# Mutational analysis of a minibinder against a Parcubacteria nuclease domain protein

The target is the Phage-Barnase-EndoU-ColicinE5/D-RelE like nuclease 2 domain-containing protein from the Parcubacteria group.

Target sequence: MFDNNTHCPYYWIKERFVSPFGTIELTAEREKHIVLFHPEVRGQRKHVNATLAEPEVIRRSRFDPKVFILYRMISQGKYLAVVVKTNHRNFILTAYLTRNIQQS

Starting minibinder sequence: MSAKELISKIEKAFLSDDDEAFKDAASSLKNFLSDPKVSRKSKRYVIQNVSPFLAAVAPEKSSKDYKRYRRLYRILEFYALKLGFGNENNQ

All structures and binding outcomes described here are predictions drawn from a modeled interface, not measurements.

## Step 1: Y73Q

When introduced into the starting binder, the initial reference, Y73Q is predicted to impair binding. Y73, in binder helix 4, hydrogen-bonds to target H33 and packs against target F37, whereas the variant cannot be placed with confidence. Glutamine can also form hydrogen bonds, so the reach and aromatic surface of tyrosine probably matter. Y73 is retained.

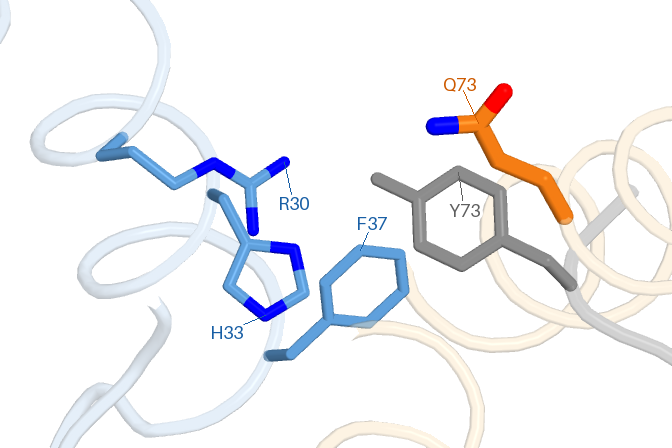
Y73Q with target R30, H33 and F37, showing the old side chain in gray, the new one in orange and target residues in blue. Throughout, dashed lines are the polar contacts of just the one model drawn; some don't hold up in repeat predictions, and the text doesn't count them.

## Step 2: V57F

Binding is evaluated for V57F, which is predicted to hurt it. V57, in binder helix 3, rests against target F63. Phenylalanine could in principle pair with that ring, but no reliable binding mode emerges, suggesting too little room for it. The reference is unchanged.

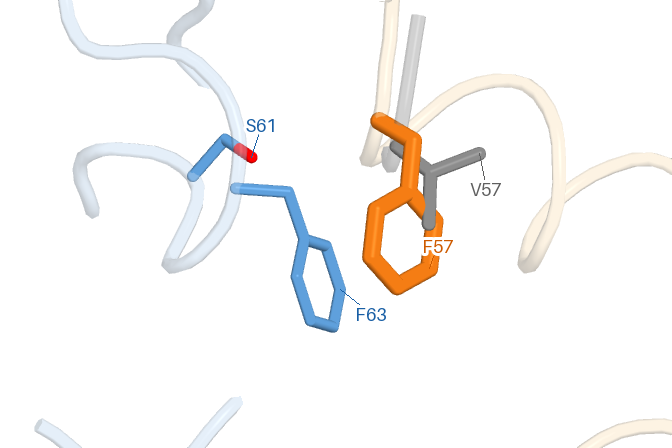
V57F, laid onto the earlier design's pose, with target S61 and F63.

## Step 3: R44M

Judged against the reference, R44M confers diminished predicted binding. R44, in binder helix 3, only grazes target P39, and the variant's placement is uncertain. So marginal a contact does not explain the loss. The mutation is discarded.

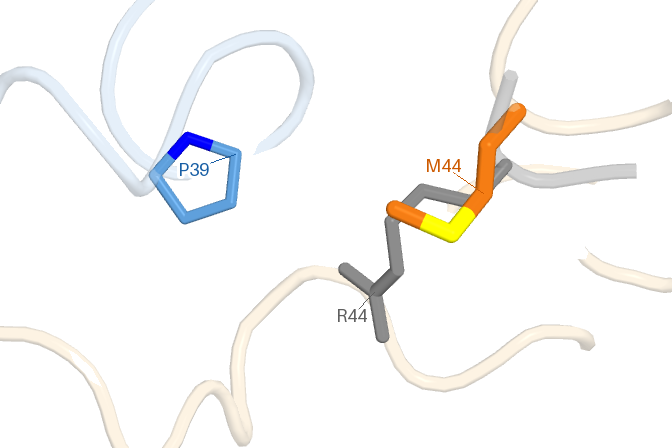
R44M with target P39.

## Step 4: A55M

With A55M, the computed affinity stays about where it was. A55, in binder helix 3, packs against target strand residues V83 and T94. Methionine keeps the T94 contact but exchanges V83 for target H33 and L93, apparently an even trade. The reference keeps alanine.

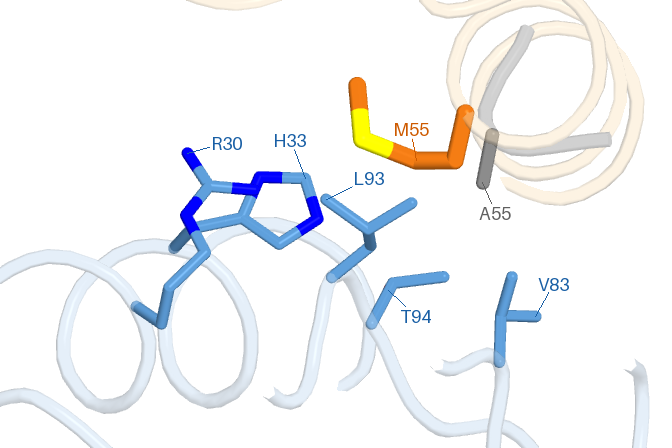
A55M with target R30, H33, V83, L93 and T94.

## Step 5: A55I

Introducing A55I is expected to lower binding. The fit of alanine against target V83 and T94 gives way to a poorly defined complex. Since methionine is tolerated, size alone is an unlikely cause; isoleucine branches next to the backbone and may be unable to bend clear of the target. A55 stays.

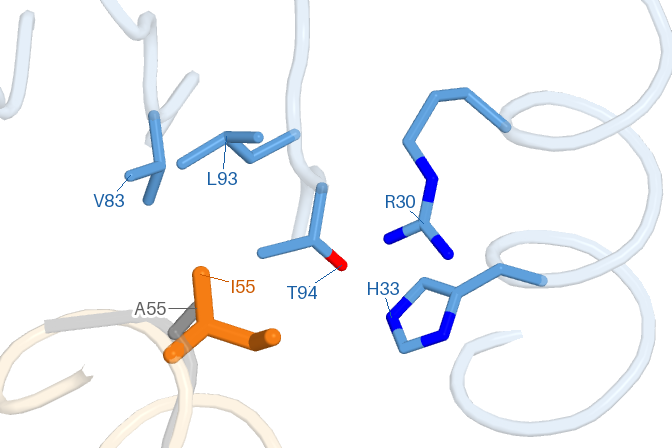
A55I with target R30, H33, V83, L93 and T94.

## Step 6: P52Y

When introduced into the reference, P52Y impairs modeled binding. P52, in binder helix 3, sits against target H38 and Y96, while the tyrosine variant finds no convincing arrangement. A further aromatic ring may crowd this site. The mutation is not kept.

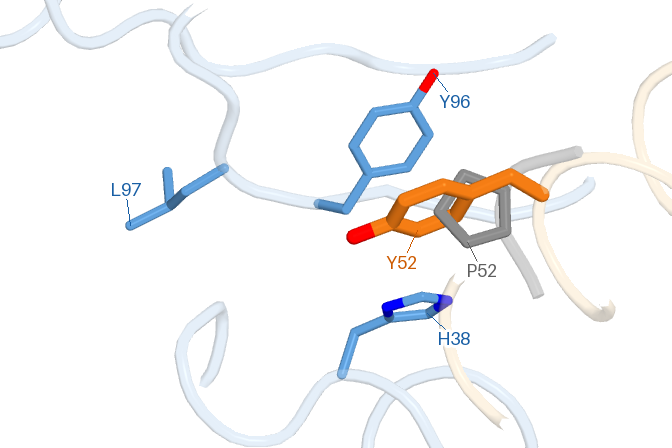
P52Y with target H38, Y96 and L97.

## Step 7: V57M

Binding is evaluated for V57M, which hurts it in the prediction. Valine contacts target F63, but the methionine variant has no dependable pose from which to read contacts. Together with V57F, this suggests that the position suits a compact side chain better than a longer one, even if flexible. V57 is retained.

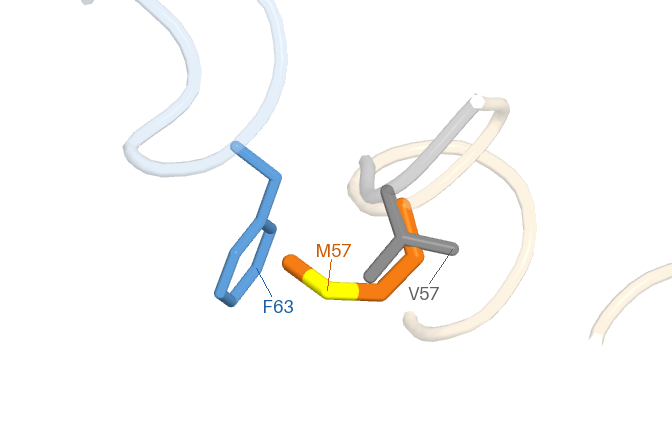
V57M, laid onto the earlier design's pose, with target F63.

## Step 8: E77W

Relative to the reference, E77W confers weaker predicted binding. E77, in binder helix 4, makes only glancing contact with target L36 and F37. Tryptophan might seem suited to these nonpolar neighbors, yet the complex becomes uncertain, perhaps because the bulky ring obstructs the helix's approach. The reference stands.

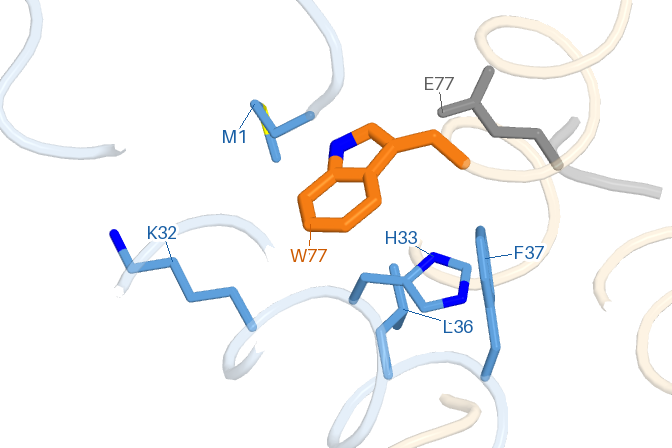
E77W with target M1, K32, H33, L36 and F37.

## Step 9: A55Y

With A55Y, the computed affinity falls sharply. Alanine lies against target V83 and T94, and the tyrosine variant cannot be reliably positioned. The substitutions at binder position 55 point to a tight space that a flexible chain can escape but a branched or aromatic one cannot. Alanine remains.

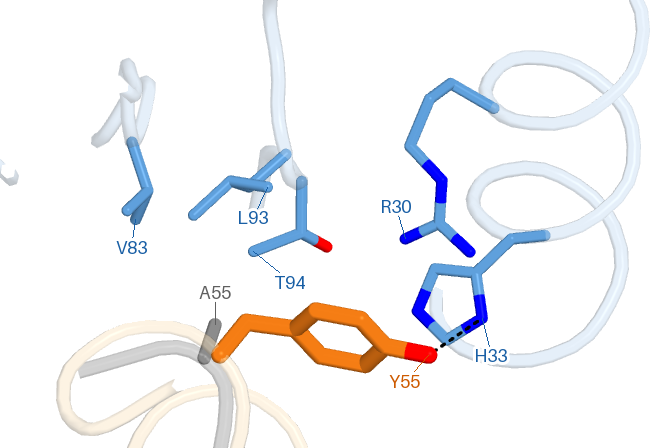
A55Y with target R30, H33, V83, L93 and T94.

## Step 10: A56K

Introducing A56K is predicted to raise binding substantially. A56, in binder helix 3, makes a backbone hydrogen bond with target S61 and packs against target F63. Lysine preserves both, reaches target I69 and hydrogen-bonds to target Y96. Its long side chain probably fills space that alanine leaves empty. This variant becomes the reference.

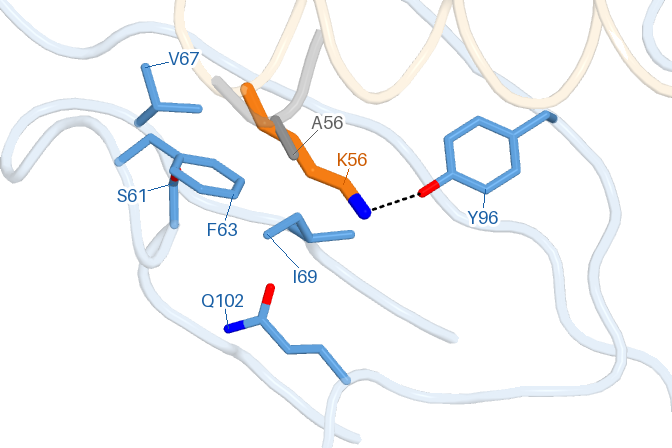
A56K with target S61, F63, V67, I69, Y96 and Q102.

## Step 11: P52F

When introduced into the new reference, P52F severely impairs predicted binding. Proline's packing against target H38 and Y96 is replaced by an ill-defined interface. Both phenylalanine and tyrosine fare poorly here, which implicates the ring's bulk more than the tyrosine hydroxyl. The mutation is dropped.

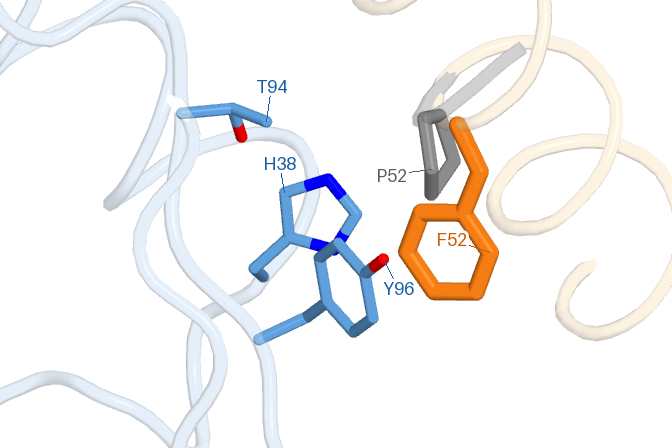
P52F with target H38, T94 and Y96.

## Step 12: K56L

Binding is evaluated for K56L, which is predicted to help it. Leucine gives up lysine's hydrogen bond to target Y96, keeps the backbone hydrogen bond with target S61 and the contacts with target F63 and I69, and now also packs against S61. The benefit at this position therefore seems to come from filling a largely nonpolar site, with no need for a charge. L56 is carried forward.

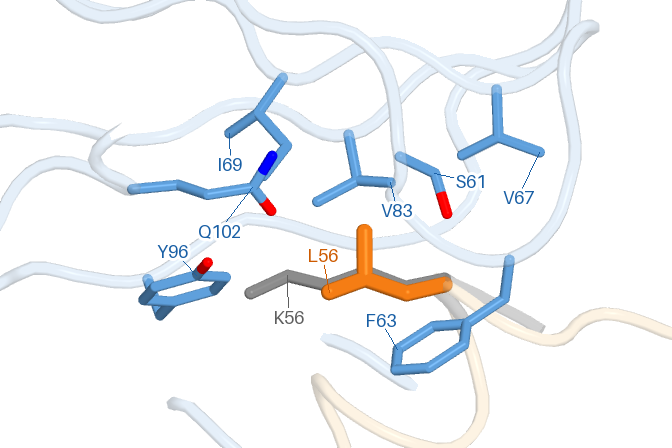
K56L with target S61, F63, V67, I69, V83, Y96 and Q102.

## Step 13: P52I

Judged against the L56 reference, P52I confers improved modeled binding. Isoleucine packs against target H38 and Y96 just as proline does, while elsewhere a hydrogen bond between binder Y73 and target R30 is lost. These contacts do not account for the gain. Isoleucine may fit the rings more closely, or its backbone NH, which proline lacks, may steady helix 3. The reference now carries I52 and L56.

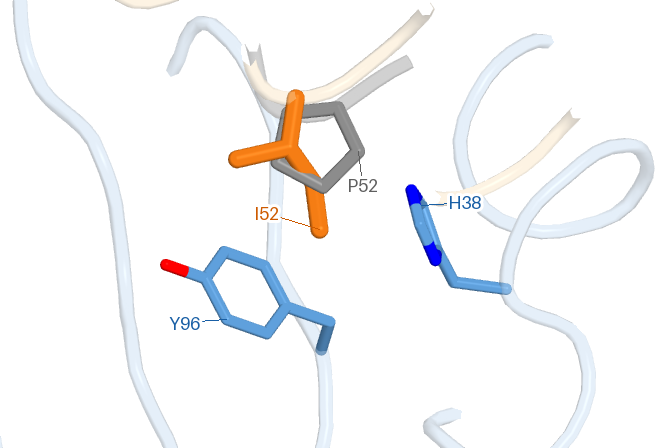
P52I with target H38 and Y96.

## Step 14: L81I

With L81I, the predicted affinity is essentially unchanged. Either residue at this position in binder helix 4 packs against target L36, so the contact appears indifferent to where the side chain branches. The reference keeps L81.

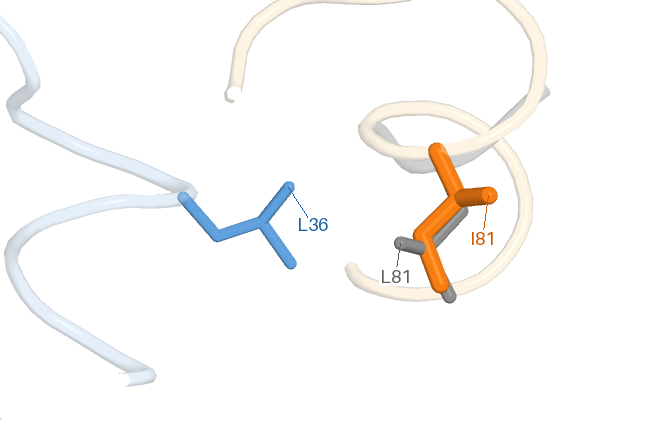
L81I with target L36.

## Step 15: K61W

Introducing K61W is expected to leave binding about the same. Neither lysine nor tryptophan in this binder loop engages the target consistently. A hydrogen bond appears elsewhere, between binder S51 and target H33, without evident benefit. The mutation is not adopted.

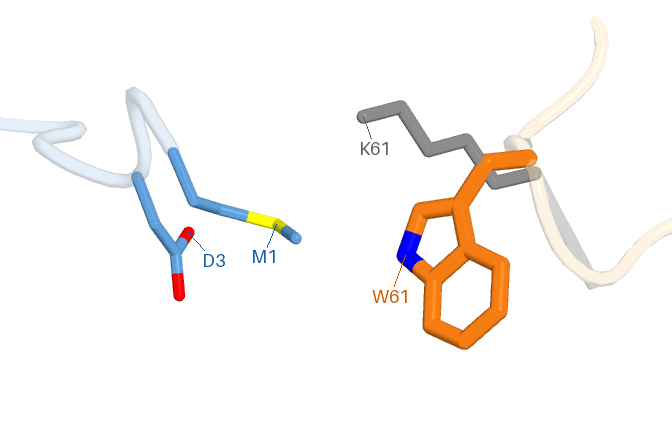
K61W with target M1 and D3.

## Step 16: G86V

When introduced into the reference, G86V has no appreciable effect on predicted binding. G86, in the loop after binder helix 4, only brushes target V35, L36 and R42. Valine packs against V35 and L36 and makes a backbone hydrogen bond with R42. The cost of ordering a flexible loop may offset these added contacts. Glycine is retained.

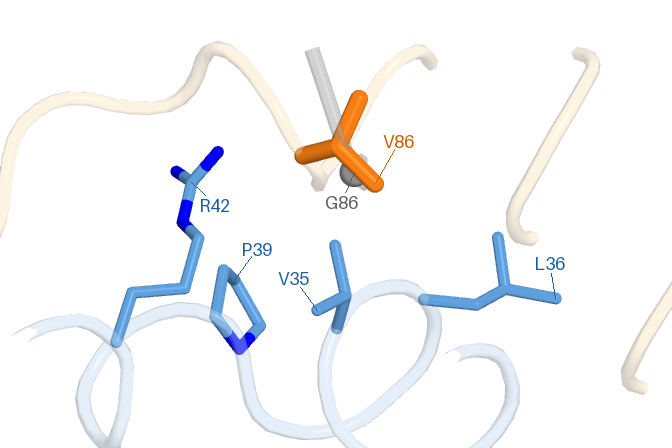
G86V with target V35, L36, P39 and R42.

## Step 17: N90D

Binding is evaluated for N90D, which is predicted neither to help nor to hurt. The position lies in the binder's C-terminal loop and has no persistent target contact before or after, so the added negative charge probably has no partner. The reference is unchanged.

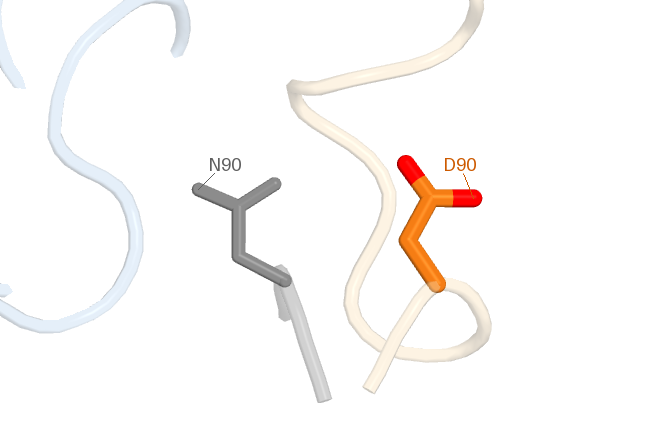
N90D, with the old binder laid onto the new pose and no target residue close enough to be drawn.

## Step 18: I52M

With I52M, the computed affinity falls steeply. Methionine still packs against target H38 and Y96, so the identity of its partners does not explain the drop. Alongside the aromatic substitutions, the result suggests a preference for the compact shape of isoleucine or proline over a longer side chain. I52 is retained.

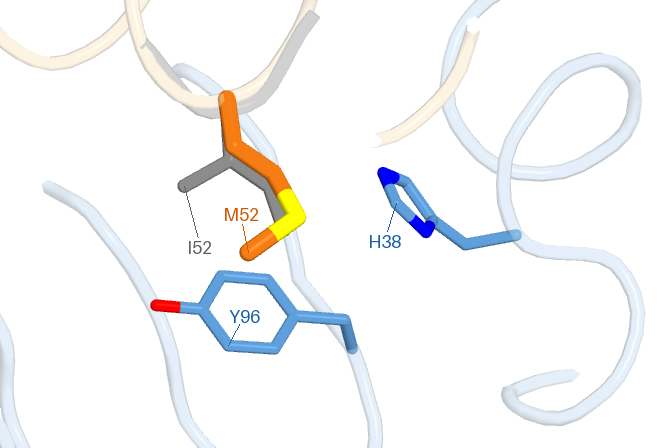
I52M with target H38 and Y96.

## Final design

The best design is the reference established in step 13. It differs from the start by P52I and A56L, the latter reached through lysine. It is predicted to bind far better than the starting binder, and its interface is modeled with confidence.

Final sequence: MSAKELISKIEKAFLSDDDEAFKDAASSLKNFLSDPKVSRKSKRYVIQNVSIFLALVAPEKSSKDYKRYRRLYRILEFYALKLGFGNENNQ

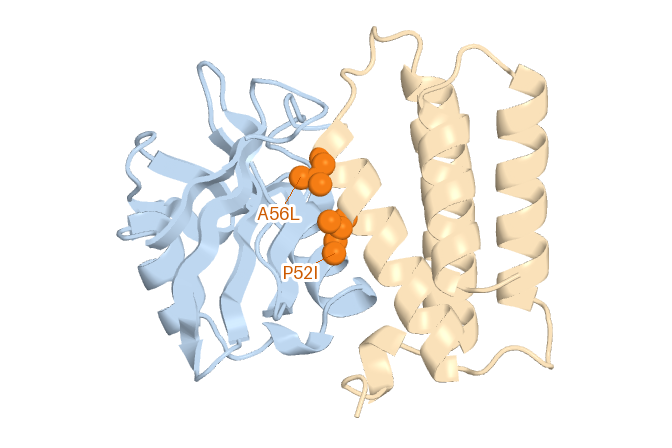
The whole final complex, with the target in pale blue, the binder in pale orange and the side chains that differ from the start as orange spheres.

## What the target asks of a binder

The predictions favor a largely nonpolar interface centered on binder helix 3, with each side chain matched to the space available. Position 56 does best with leucine, which in the final model contacts target S61, F63, I69 and V83. Position 52 does best with isoleucine, against target H38 and Y96. Valine suits position 57, beside target F63, and alanine suffices at position 55, against target T94, although methionine is tolerated. In helix 4, tyrosine is favored over glutamine at position 73, where it combines a hydrogen bond to target H33 with packing against target H33 and F37.

Other modeled contacts are untested by mutation. Binder L15 and F53 meet target F63; binder I47, S51 and L76 meet target F37; and binder A80 meets target L36. Polar support comes from binder Q48 and S51, hydrogen-bonded to the target's F37 backbone and H38 respectively, and from binder A58 and E60, which hold target K85 through a backbone hydrogen bond and a salt bridge.

The predictions disfavor aromatic residues or methionine at binder position 52, isoleucine or tyrosine at 55, and phenylalanine or methionine at 57, as well as R44M and E77W. The loop mutations and the conservative L81I bring no clear gain. Added hydrophobic bulk is thus favored only where its shape appears to fit, as with leucine at 56 and isoleucine at 52.